A tyrosine on one strand of tail completion protein gp17 from Prevotellamassilia timonensis marks the site we are studying. Around it lie more strands, bordered by loops rich in acidic residues. Our 89-residue minibinder meets this surface with its first and third helices.

The target sequence, possibly one domain of the protein: MDNDTPQSVISAGQAVYEVLSEALAHSVTKVFPVVTDEAVLPYVCYHREALEATPTKARHSADTAVVQVDIYAATYGQSVTLAEAVRQALDWRTITTSTGLVVRSCYLTDAKEDWQDDAYIQTLTFKLSC

The starting binder: NRKERAFLRRVKRYIKYAIKFAKKVIELANEEDEELKEELLSLIEELKELKEKIQSIEDFKKYLPELESIQSNINEVEDELIRRMAESQ

The predicted pose of the binder on its target:
Amino acid sequence: MDNDTPQSVISAGQAVYEVLSEALAHSVTKVFPVVTDEAVLPYVCYHREALEATPTKARHSADTAVVQVDIYAATYGQSVTLAEAVRQALDWRTITTSTGLVVRSCYLTDAKEDWQDDAYIQTLTFKLSC
Amino acid sequence: NRKERAFLRRVKRYIKYAIKFAKKVIELANEEDEELKEELLSLIEELKELKEKIQSIEDFKKYLPELESIQSNINEVEDELIRRMAESQ
Repeated sequence: MDNDTPQSVISAGQAVYEVLSEALAHSVTKVFPVVTDEAVLPYVCYHREALEATPTKARHSADTAVVQVDIYAATYGQSVTLAEAVRQALDWRTITTSTGLVVRSCYLTDAKEDWQDDAYIQTLTFKLSC
Repeated sequence: NRKERAFLRRVKRYIKYAIKFAKKVIELANEEDEELKEELLSLIEELKELKEKIQSIEDFKKYLPELESIQSNINEVEDELIRRMAESQ
């Protein structure tokens, strides 16, 4: 029984970064990691929320990552427009990074909106599998 | 001010999640990869120290290159640990 799945989830952050940087290049000041020193809305941050692993006899096989994308915008409408752009860029697709790593599937599993301090916030959760 | 405080809170939130994920990788890593796990633990401590140093936008700008360097090193070690998890021995 071969239960090995190709492991390409190791750079889930890189995959998300490359896709979002390209898709949002003209819409946000920066995609996280945040490189702007001015705290100017809108900006997008993401982080790896979880790594899911399948136990084997001696080891774990890590083949699924959960990534959350946080969109911060000054208006509700802008937050929604950016959230739709993020969803369109990442939902239901395969991603191949510039280094050749392959994410076999990426899809939206949750969406949440909030308001905090100076921003309307859209938080989109994606599951990435390799 | 309010915008500065909110931005810094979001930066520290990023650092918190970076640390949490790195710890998860250490938990799942192969037992024989002691050197890489210790390297990742050391990088986590650097990240914690940097989090404490960032108190203003001026601090963030000053320490941003270091934050990026630490994150790059973390990514490299995490990727290698995860790659080794996938390899058969």

Every structure here is a model, and every verdict on binding is a prediction drawn from the modeled interface, with nothing measured. Each variant is compared with the template, the best design so far, and all swaps are in the binder.

What happens with R to Y at position 13 and K to Q at position 24? In the first helix, R13 forms a salt bridge with target D70, while K24 grazes target L51.

Prediction: The variant ranks higher and becomes the template. Y13 rests against target H47, and Q24 packs against target A50 and L51, hydrogen-bonding to the L51 backbone. Binder K20 loses its salt bridge to target E49, but binder Y14 gains packing with target C45 and hydrogen bonds to target D70 and Y72. Removing the arginine may free D70 for Y14, though neither swap can be credited alone.

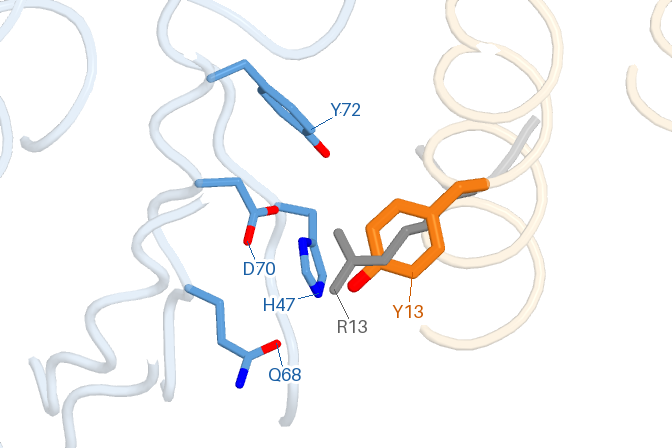
R to Y at position 13, with the old side chain gray, the new one orange, and target H47, Q68, D70 and Y72 blue. Throughout, dashed lines are the polar contacts of just the one model drawn; only those that persist from model to model count as bonds in the text.

Can R to Y at position 10 work? Binder R10 lies against target Y43 and Y72, hydrogen-bonds to Y43 and the Q116 backbone, and forms a salt bridge with D118.

Prediction: It ranks far lower, and no reliable bound structure emerges. Arginine combines a long, flexible stem with a charged tip that donates hydrogen bonds. A rigid, neutral ring probably cannot serve both the aromatic and the acidic partners.

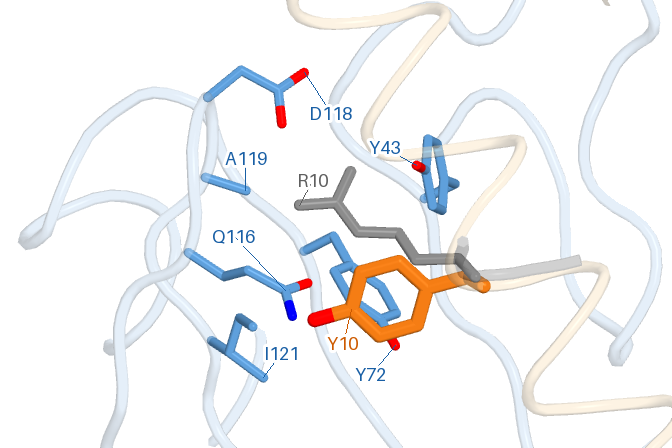
R to Y at position 10, overlaid on the earlier pose, near target Y43, Y72, Q116 and D118.

How about A to E at position 6 with D to L at position 79? A6 touches target D117, and D79, in the third helix, hydrogen-bonds to target S8 and contacts I10.

Prediction: This pair ranks far lower, with its placement on the target uncertain. Glutamate may be repelled by target D117, and leucine's side chain cannot hydrogen-bond to S8. Either could be responsible.

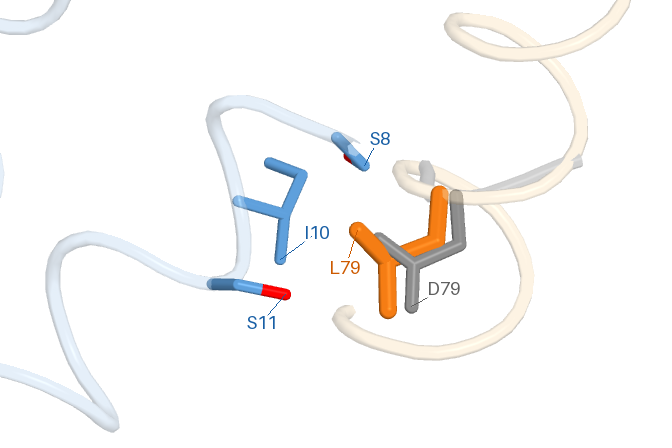
D to L at position 79, overlaid on the earlier pose, near target S8, I10 and S11.

Does one methyl group matter, as in I to V at position 82? Late in the third helix, I82 sits against target I10 and L51.

Prediction: The valine variant ranks higher and takes over as template. V82 keeps target I10 and lets go of L51. Binder N75 now reaches target I10, binder F7 meets target T36, and binder Y14 meets target Y46. The smaller side chain may let the helices settle more closely.

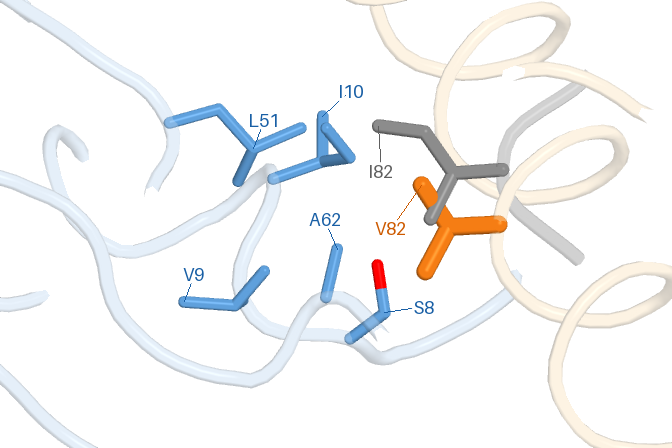
I to V at position 82, beside target S8, V9, I10, L51 and A62.

What follows from Y to R at position 17 plus L to D at position 67? Y17 leans on target H47, while L67 in the third helix has no lasting target contact.

Prediction: The result ranks far lower and lacks a dependable binding mode. The aromatic ring beside target H47 may be missed, or a charge replacing leucine may disturb the binder's own packing.

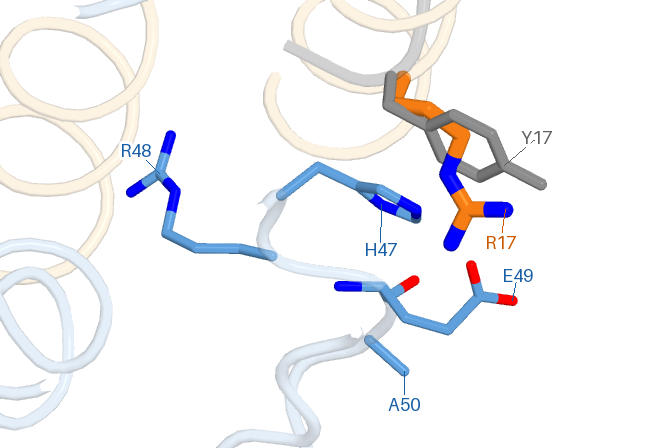
Y to R at position 17, overlaid on the earlier pose, near target H47, R48, E49 and A50.

What does A to F at position 18 do? This first-helix alanine makes no steady contact with the target.

Prediction: Phenylalanine ranks far lower, and the model cannot place the binder with confidence. A large ring may crowd the helices or the interface, although the contacts do not establish this.

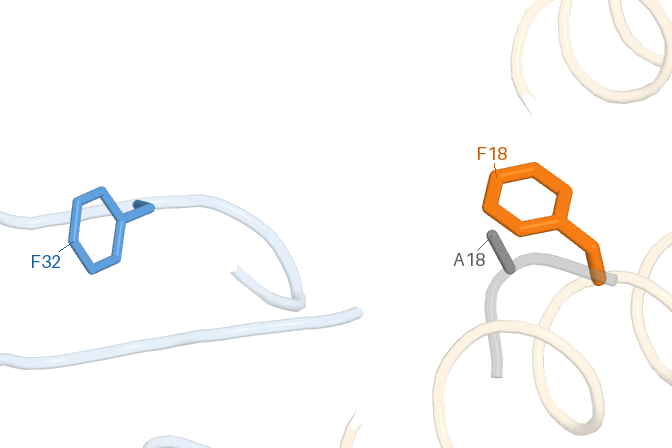
A to F at position 18, with target F32.

And L to I at position 67 together with N to Y at position 75? L67 stays clear of the target, whereas N75 touches target I10.

Prediction: Together they rank far lower, yielding no trustworthy complex. Tyrosine may be too bulky beside target I10, and isoleucine, which branches near the backbone, may suit the helix less well. Their effects cannot be separated.

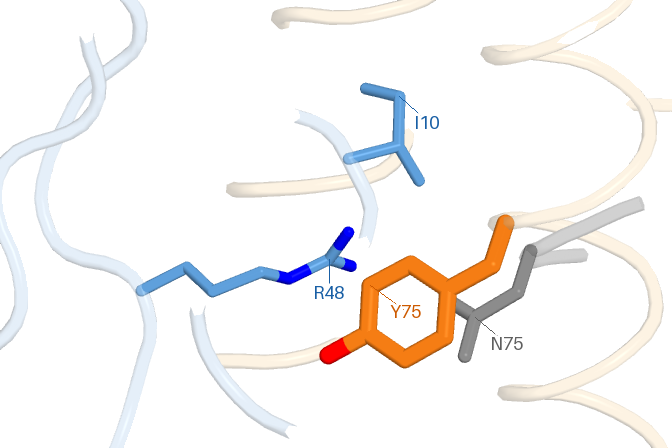
N to Y at position 75, overlaid on the earlier pose, near target I10 and R48.

Where does K to N at position 20 leave us? In the template, K20 only brushes target E49.

Prediction: The variant ranks far lower, without a convincing docked arrangement. So faint a contact hardly explains this. Asparagine's poor fit to helices, or the loss of a positive charge near an acidic surface, might contribute.

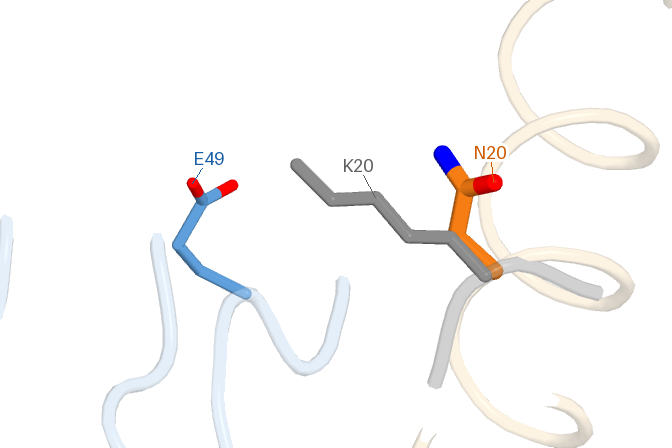
K to N at position 20, overlaid on the earlier pose, with target E49.

Suppose we combine A to G at position 18 with V to I at position 82? A18 has no regular target partner, and V82 contacts target I10.

Prediction: The combination ranks lower. I82 regains target L51 and binder D79 forms a salt bridge with target R48, but binder F21 and N75 lose target I10, and binder Y14 loses target Y46. This agrees with the earlier preference for valine, though G18, still out of contact, may also loosen its helix.

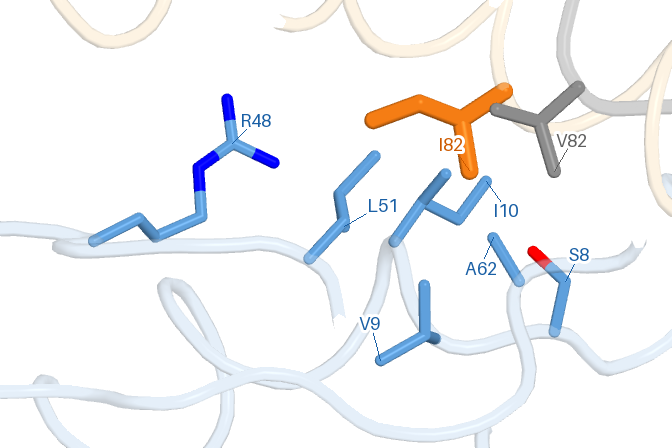
V to I at position 82, among target S8, V9, I10, R48, L51 and A62.

What comes of R to M at position 10 and Y to H at position 14? R10 links target Y43, Y72, Q116 and D118. Y14 lies against target F32, C45, Y46 and H47 and hydrogen-bonds to D70 and Y72.

Prediction: This design ranks far lower. M10 packs against target F32, Y43, C45 and Y72, while H14 touches only target F32 and P33. Binder R2 picks up the salt bridge to target D118, but the side-chain hydrogen bonds from both swapped positions vanish. Hydrophobic packing apparently does not replace them, though the swaps are not isolated.

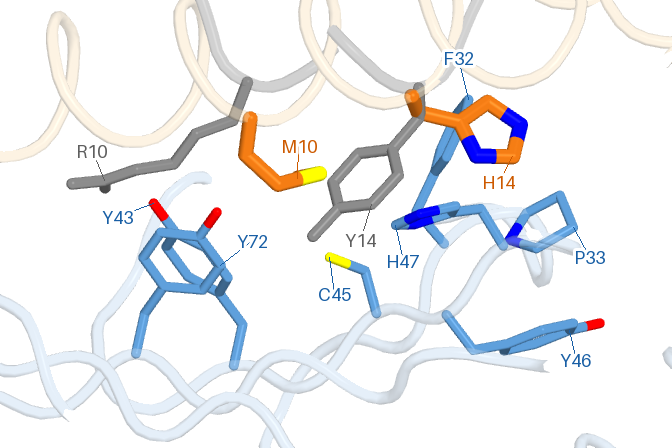
R to M at position 10 and Y to H at position 14, near target F32, P33, Y43, C45 and Y72.

How do E to R at position 32 and E to Q at position 76 fare? Neither glutamate, one in a loop and one in the third helix, consistently touches the target.

Prediction: They rank far lower, and the binder's position becomes unreliable. The swaps make the binder more positive, but no lost contact accounts for the drop.

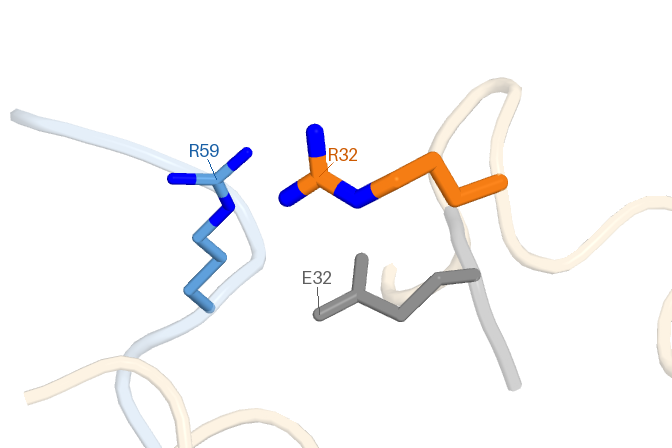
E to R at position 32, with target R59.

What about L to S at position 47? This leucine belongs to the second helix and has no persistent target contact.

Prediction: The variant ranks about level with the template, which stays in place. S47 also makes no steady contact, suggesting that the modeled interface depends little on this side chain.

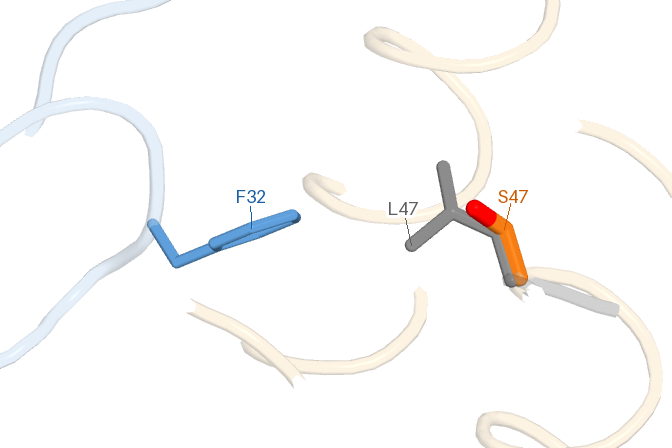
L to S at position 47, with target F32.

How does F to V at position 21 play out? From the first helix, F21 spans target I10, R48, A50 and L51.

Prediction: Valine ranks far lower. It just skims target A50, and the losses spread: binder K3 leaves target D118, binder F7 leaves target Y43, and binder R10 loses its hydrogen bond to the target Q116 backbone. The broad ring probably fills this largely nonpolar patch and helps seat the whole helix.

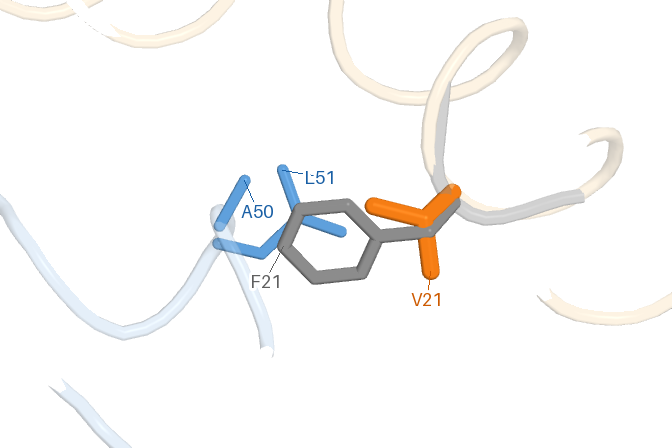
F to V at position 21, with the old binder overlaid on the new pose, beside target A50 and L51.

What if we make L to F at position 67 and E to D at position 78? L67 has no stable target partner, while E78 touches target I10 and forms a salt bridge with R48.

Prediction: The pair ranks far lower, and no firm pose is found. Aspartate may be too short to reach target R48, or phenylalanine may crowd the binder's interior. Position 67 has changed only alongside other swaps, so its role is unresolved.

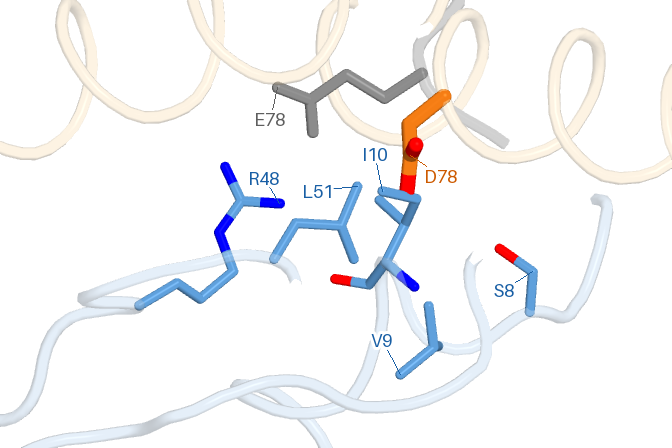
E to D at position 78, overlaid on the earlier pose, near target S8, I10, R48 and L51.

What is the effect of R to A at position 9? Binder R9 forms a salt bridge with target D117.

Prediction: Alanine ranks lower. A9 makes no lasting contact, although binder R2 now touches target D117 and binder N75 hydrogen-bonds to target R48. Binder F7, Y14 and L28 lose target T36, Y46 and L51, respectively. The cost may come from this wider shift in packing.

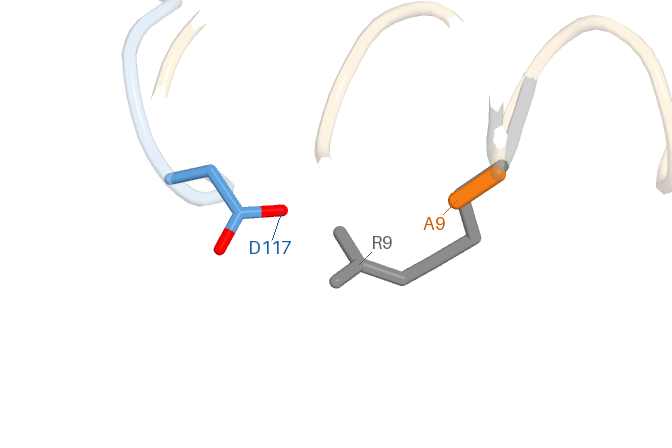
R to A at position 9, with target D117.

How does E to S at position 32 compare? The loop glutamate has no sustained contact with the target.

Prediction: It ranks far lower, with no credible bound arrangement. Both variants that remove binder E32 have now dropped sharply, and this one isolates the position. A role in loop shape or long-range electrostatics is possible, but the contacts offer no explanation.

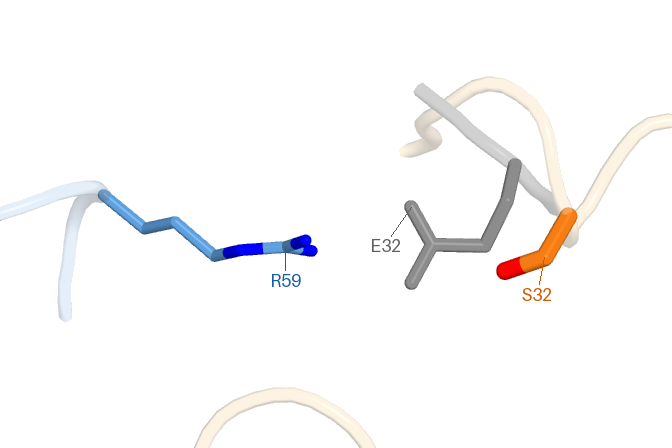
E to S at position 32, overlaid on the earlier pose, with target R59.

What does a charge reversal do, with R to E at position 9? Again we start from the salt bridge between R9 and target D117.

Prediction: The variant ranks about the same, and the template is kept. E9 grazes target Q116, and binder R10 gains a hydrogen bond to that residue. Binder F7 trades target T36 for P33 and V34, while binder K3 and A6 lose target D118 and D117. The salt bridge therefore looks dispensable. Since alanine ranks lower, a long polar side chain may matter more here than its charge.

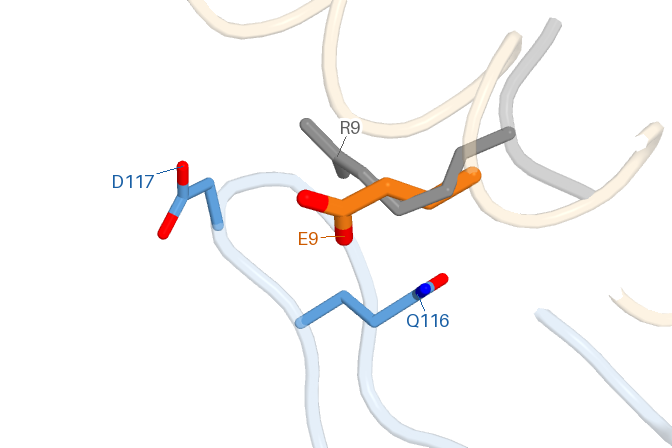
R to E at position 9, beside target Q116 and D117.

What do we get from V to Y at position 82? The valine rests against target I10.

Prediction: Tyrosine ranks far lower. Y82 touches target S8, V9, I10, L51 and D63, and hydrogen-bonds to D63. Yet binder N75 loses target I10, and binder D79 loses its hydrogen bond to the S8 backbone while gaining one to target S11. As with isoleucine, extra bulk seems to displace the neighbors, so a residue with more contacts need not make a better design.

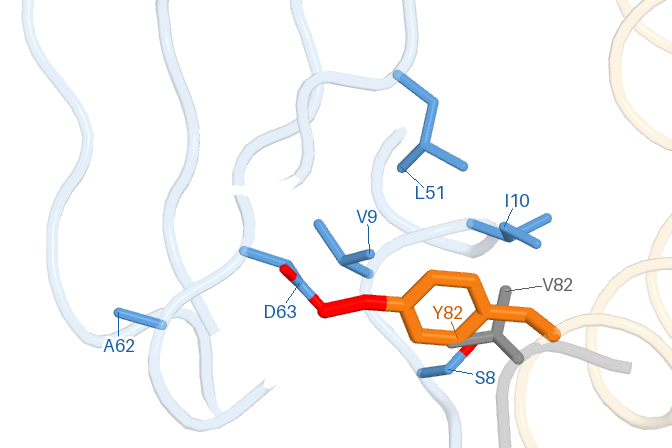
V to Y at position 82, among target S8, V9, I10, L51, A62 and D63.

The best design overall carries R to Y at position 13, K to Q at position 24 and I to V at position 82. It ranks far higher than the start, and its predicted interface is confident.

Its sequence: NRKERAFLRRVKYYIKYAIKFAKQVIELANEEDEELKEELLSLIEELKELKEKIQSIEDFKKYLPELESIQSNINEVEDELVRRMAESQ

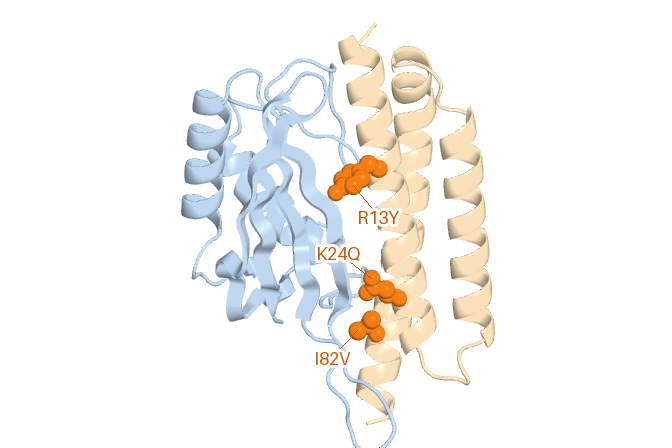
The final complex, with the target pale blue, the binder pale orange and the changed side chains as orange spheres.

So what does this target want? Along the binder's first helix, the predictions favor arginine at position 10, bridging target Y43, Y72, Q116 and D118, and a broad hydrophobic ring at position 21, covering target I10, R48, A50 and L51. Tyrosines at positions 14 and 17 lie along the target's strand around H47, with Y14 hydrogen-bonding to target D70 and Y72, though neither is tested alone. Binder Y13 and Q24 are favored as a pair, Q24 bonding to the target L51 backbone. Position 9 accepts a long side chain of either charge.

On the third helix, the predictions favor a small hydrophobic valine at position 82 against target I10. Its neighbors N75, E78 and D79 also touch I10, with E78 pairing with target R48 and D79 bonding to target S8, although the evidence for keeping them comes from paired swaps.

The models argue against bulk at binder positions 18 and 82, shrinking F21, and replacing R10 with a neutral side chain. They also favor keeping binder K20 and E32, for reasons the contacts leave unexplained.